A lone tryptophan, on a loop near the end of the chain, stands out in the site examined here on NosA, a type III export apparatus protein from Vibrionaceae. The binder is a 113-residue nanobody. All structures and outcomes below come from computer prediction, with nothing measured at the bench.

Target: MLDQMMKSLAVTLGVEDFIASNNGSYDIEVDQMSLTIRKQSSWLVWETVLPFQFEQHLNYQQEQALKHCMQLSLKTLRNAQSTLTVDHNNQLMVQGKMSMVNAAQEEFYSQLSQHVNLVAQFSDLLEHQSVNHSVNHRVWIP

Starting nanobody: QVQLQESGGGLVQAGGSLRLSCAASGNPLGLLRRGWYRQAPGKEREFVAAINIFGSANYADSVKGRFTISRDNAKNTVYLQMNSLKPEDTAVYYCASGRGKYWGQGTQVTVSS

Numbering runs straight along each chain, without an antibody scheme. Each step changes the parent, meaning the best design so far. The starting parent has no reliable placement on NosA, so its residues have no contacts to report.

N52T+I53M+F54L alters three neighbors in the nanobody's CDR2 loop: keep or toss, binding-wise?

Prediction: Toss; binding worsens. The variant has no dependable position either, so contacts cannot explain the drop.

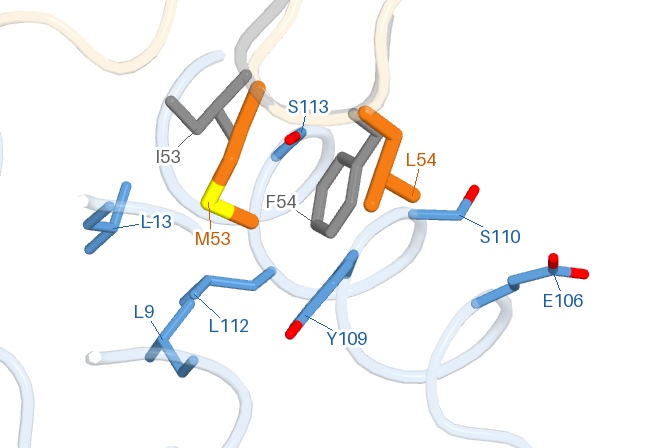
F54L and I53M near target Leu13, Tyr109 and Leu112, with the parent overlaid on the variant, old side chains gray, new ones orange and target residues blue. Dashes in these pictures mark polar contacts in a single prediction; the discussion ignores those that don't recur across predictions.

Would F54L alone, trading an aromatic ring for a branched chain, bind more weakly than the parent, or more strongly?

Prediction: More weakly, most likely. The complex stays unresolved, but this single change suggests that leucine is a poor substitute for the ring.

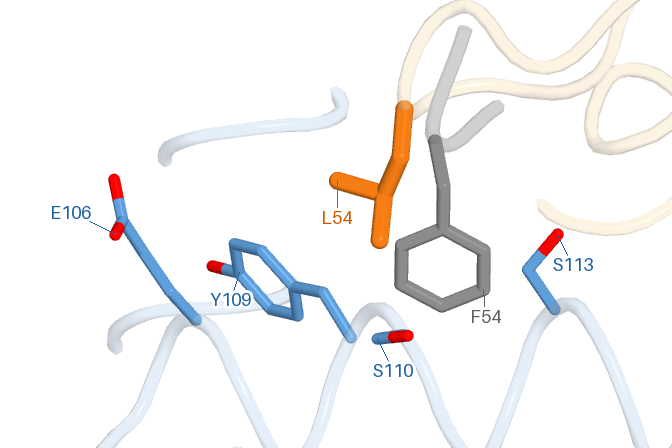
F54L near target Tyr109 and Ser113, with the parent overlaid on the variant.

F54K+N58S+G100S puts a charge in CDR2 and a serine in both CDR2 and CDR3. Good or bad for binding?

Prediction: Bad. No clear interface emerges, and the three effects cannot be separated.

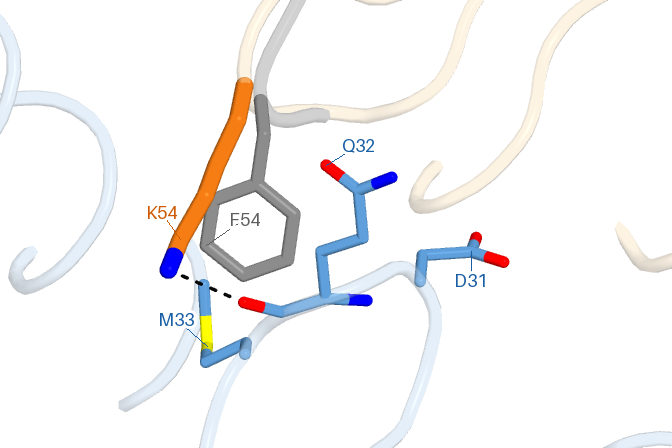
F54K near target Asp31, Gln32 and Met33, with the parent overlaid on the variant.

L32R+N52L+R99G adds an arginine to CDR1, makes CDR2 greasier and removes an arginine from CDR3. Is the interaction likely to be reinforced?

Prediction: No, likely undermined. The placement remains uncertain, leaving no structural explanation.

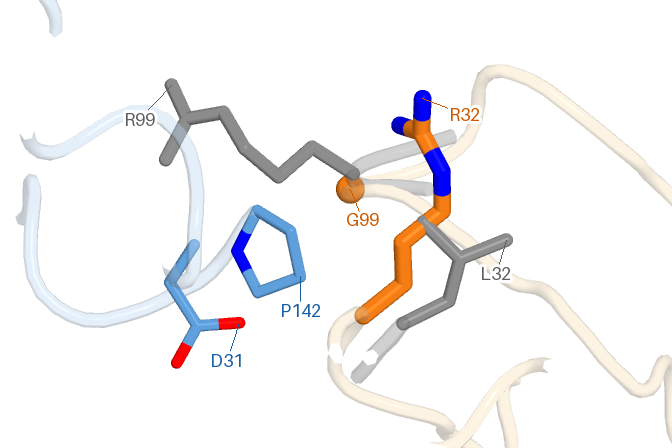
R99G and L32R near target Asp31 and Pro142, with the parent overlaid on the variant.

With F54W, which enlarges the CDR2 ring, does the binder become less sticky?

Prediction: Yes, less sticky. Still without a trustworthy complex, the larger side chain fails to match phenylalanine, just as the smaller one did.

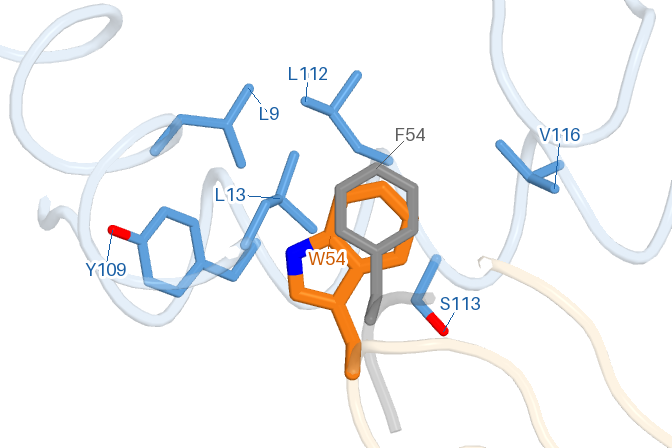
F54W with target Leu9, Leu13, Tyr109 and Leu112.

Is L32A, which trims a CDR1 leucine to a methyl group, bad news for binding?

Prediction: No, it's good news. The nanobody now settles into a definite position, with its Ala32 just grazing target Asp31. Since alanine contributes so little contact, the likely benefit is removing bulk that kept CDR1 from approaching. L32A is carried forward.

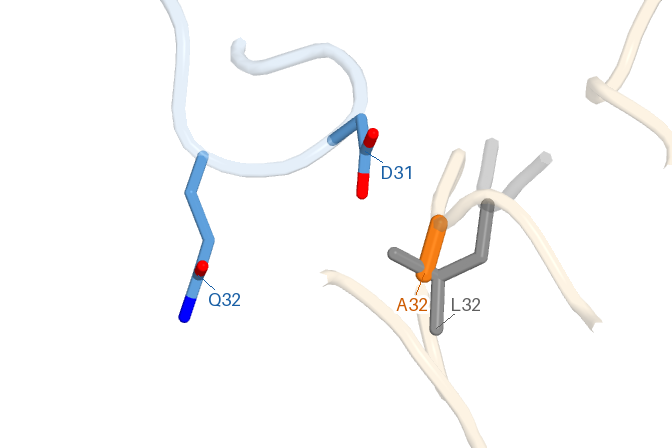
L32A beside target Asp31 and Gln32.

In this parent, binder Leu31 rests against target Phe18 and Val30 and pairs its backbone with that of Asp31. Binder Arg99 forms salt bridges to target Asp124 and Glu127. L31F+R99M: keep or toss?

Prediction: Toss; binding worsens. The defined arrangement disappears. Methionine cannot make salt bridges, and phenylalanine may crowd CDR1, so either could be responsible.

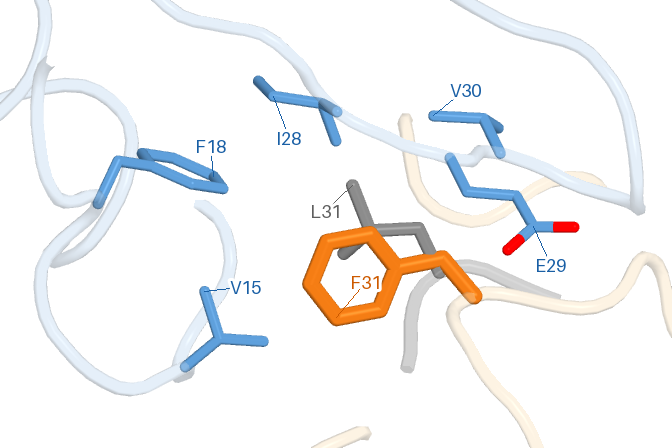
L31F near target Val15, Phe18 and Val30.

L31F+A32L replaces the same leucine and restores bulk where binder Ala32 brushes target Asp31. Would it bind more weakly, or more strongly?

Prediction: More weakly, most likely. Again the nanobody loses its footing. Undoing the helpful alanine could be enough, so L31F cannot be judged separately.

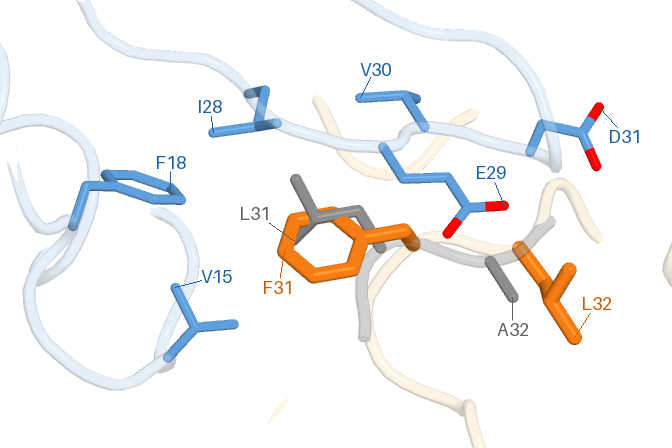
L31F and A32L near target Phe18, Val30 and Asp31.

Binder Phe54 nestles among target Leu13, Tyr109, Leu112, Ser113 and Val116, with a backbone hydrogen bond to Tyr109. Binder Gly98 skims target Asp31 and Gln32. Good or bad for binding: F54W+G98N?

Prediction: Bad. Tryptophan reaches the same helical pocket but lacks the hydrogen bond, while asparagine leans on target Gln32. Binder Arg99 also loses its salt bridge to Glu127. Those missing polar contacts may explain the decline, though neither change is isolated here.

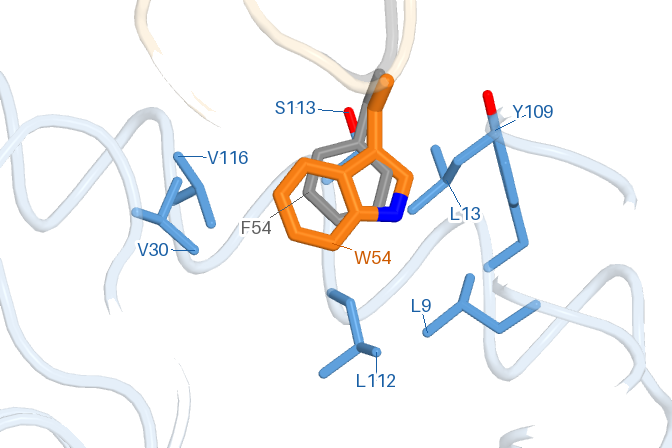
F54W among target Leu13, Tyr109, Leu112 and Val116.

Binder Arg33 in CDR1 lies against target Asp31 and hydrogen-bonds to it through its backbone, while binder Asn58 in CDR2 has no lasting contact. Is the interaction likely to be reinforced by R33I+N58H?

Prediction: Yes, greatly reinforced. Binder Ile33 keeps the backbone bond and meets target Val116 and Trp140, and binder His58 reaches target Pro142.

The nanobody also shifts. Its Pro28 finds target Val15, and its Leu29 takes over Phe18 from Leu31 while pairing with the backbone of Asp31. Binder Leu31 also leaves target Val30, and binder Phe54 gives up its bond to Tyr109. A nonpolar side chain plausibly suits the valine and tryptophan better than arginine does, but the two changes share the credit, and both are kept.

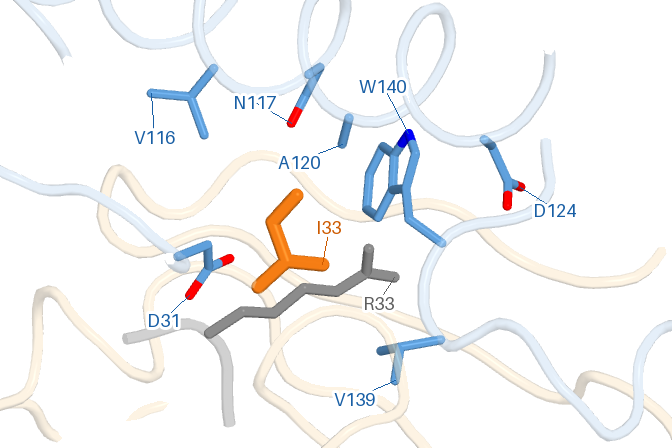
R33I with target Asp31, Val116 and Trp140.

Binder Ala32 and Gly98 now make backbone hydrogen bonds to target Asp31 and Gln32 respectively, and His58 touches target Pro142. With A32R+H58F+G98S, does the binder become less sticky?

Prediction: Yes, much less sticky. No reliable complex remains. Crowding at binder position 32 would fit the earlier leucine result, although the other changes may contribute.

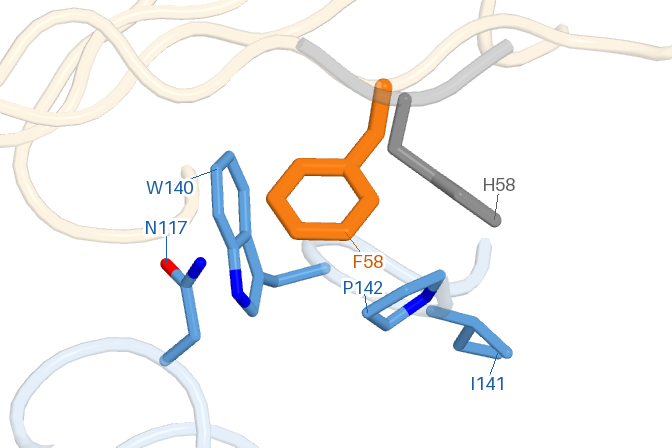
H58F near target Trp140 and Pro142.

Binder Ser56 in CDR2 hydrogen-bonds to target Asn117. In CDR3, Gly98 bonds to target Gln32, which Lys101 only brushes. Is S56D+G98A+K101D bad news for binding?

Prediction: No, it's good news. Binder Asp56 keeps the bond to Asn117, Ala98 trades its bond for light contact with target Arg138 and Trp140, and Asp101 settles against Arg138. Binder Arg99 leaves target Ala120 and gains Asp31, while His58 loses Pro142. An acid should suit a neighboring arginine better than lysine does, though that contribution is not isolated. All three changes join the parent.

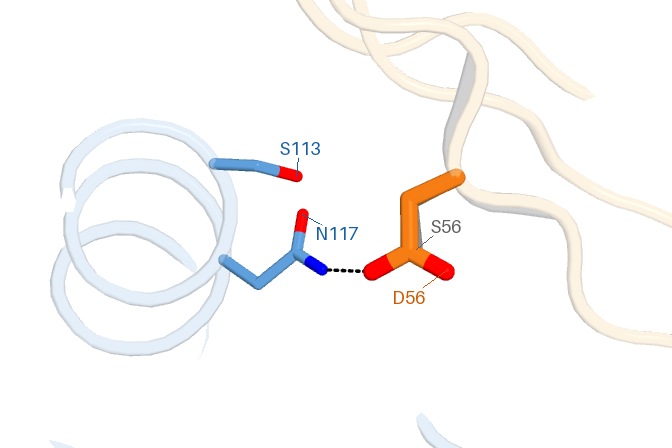
S56D beside target Ser113 and Asn117.

I33R puts arginine back where the binder's isoleucine touches target Val116 and Trp140 and bonds through its backbone to Asp31. Keep or toss?

Prediction: Toss; binding worsens sharply. Arginine keeps the backbone bond and contacts target Ala120 and Trp140, but loses Val116. Binder Phe47 and His58 both come off Trp140, with His58 returning to Pro142. This single change supports the idea that a compact hydrophobic residue here lets its neighbors close around the tryptophan.

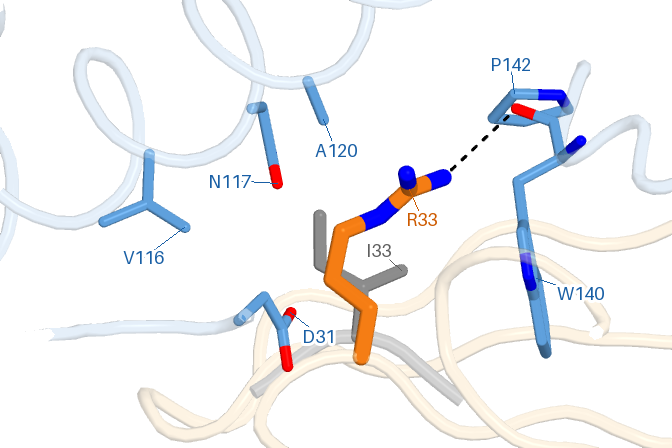
I33R with target Val116, Ala120 and Trp140.

Binder Phe54 sits among target Leu9, Leu13, Tyr109, Leu112 and Ser113. Would F54Y, adding one hydroxyl, bind more weakly, or more strongly?

Prediction: Far more weakly, most likely. The nanobody can no longer be placed with confidence. The leucine-rich pocket probably lacks either room or a hydrogen-bond partner for the hydroxyl.

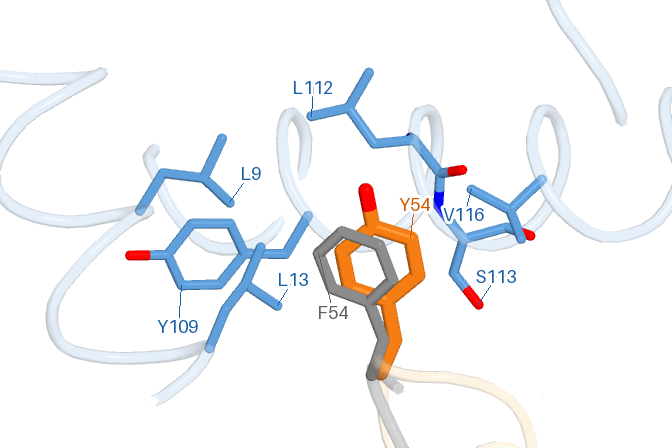
F54Y overlaid on the parent's complex, among target Leu9, Leu13, Tyr109 and Leu112.

Binder Ala50 in CDR2 touches target Trp140, and Gly100 in CDR3 grazes target Gln32. Good or bad for binding: A50L+G100P?

Prediction: Very bad. Leucine still contacts Trp140, proline presses against Gln32, and binder Tyr37 gains target Val139, but binder His58 loses the tryptophan. The leucine may crowd that cluster, or the proline may constrain CDR3 unfavorably.

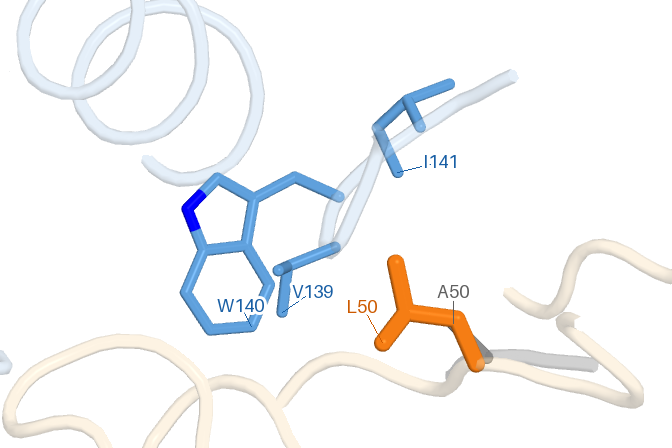
A50L beside target Val139, Trp140 and Ile141.

Binder Pro28 in CDR1 rests on target Val15, while Ile33 contacts target Val116 and Trp140 and bonds to Asp31. Is the interaction likely to be reinforced by P28R+I33L?

Prediction: No, badly undermined. The nanobody shifts, its Arg28 finds no stable partner, and its Leu33 lies against target Asp31 and Ile141 instead. Binder Leu31 regains target Val30, but Leu29 loses Phe18, and positions 29, 32 and 33 lose their backbone bonds to Asp31. Proline's rigidity, isoleucine's shape or both may be needed to keep CDR1 aligned.

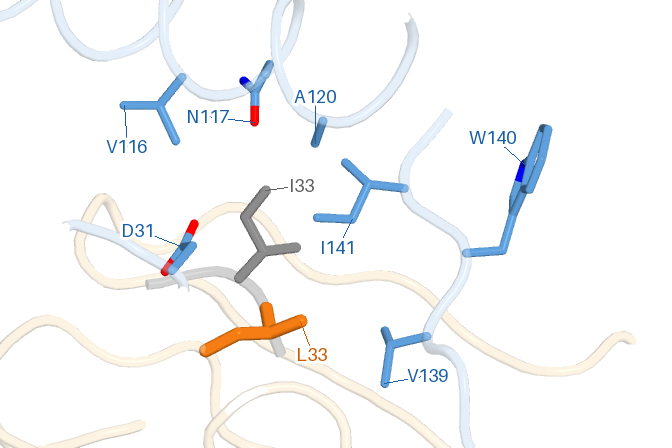
I33L with target Asp31, Val116, Trp140 and Ile141.

The best design overall carries L32A+R33I+S56D+N58H+G98A+K101D. It has a confidently modelled interface and is predicted to bind far better than the starting nanobody.

Final nanobody: QVQLQESGGGLVQAGGSLRLSCAASGNPLGLAIRGWYRQAPGKEREFVAAINIFGDAHYADSVKGRFTISRDNAKNTVYLQMNSLKPEDTAVYYCASARGDYWGQGTQVTVSS

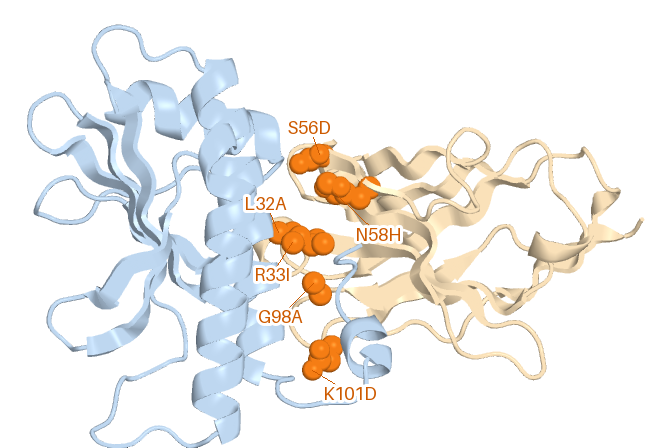
The final complex, with the target pale blue, the binder pale orange and side chains that differ from the start shown as orange spheres.

What does NosA want from a binder? The predictions favor covering two hydrophobic features. Target Trp140 is surrounded by binder Ile33, framework Phe47, Ala50 and His58, with the isoleucine also reaching Val116. The helical pocket around target Leu13, Tyr109 and Leu112 takes binder Phe54, with Ile53 alongside. Every variant replacing that phenylalanine fares worse.

They also favor a CDR1 that offers backbone hydrogen bonds to target Asp31 from positions 29, 31, 32 and 33. That goes with a small side chain at 32, and with nonpolar Pro28 and Leu29 against the target's Val15 and Phe18 patch. Polar partners complete the modelled interface: binder Asn52 bonds to target Ser113 and Asn117, Asp56 bonds to Asn117, Arg99 pairs with Glu127, and Asp101 sits by Arg138.

The clearest things to avoid, by these predictions, are leucine at binder position 32, arginine at 33 and even an added hydroxyl at 54. Extra bulk at 31 or 50, proline at 100 and the loss of Pro28 or Arg99 are also suspect, but each appears only alongside other changes.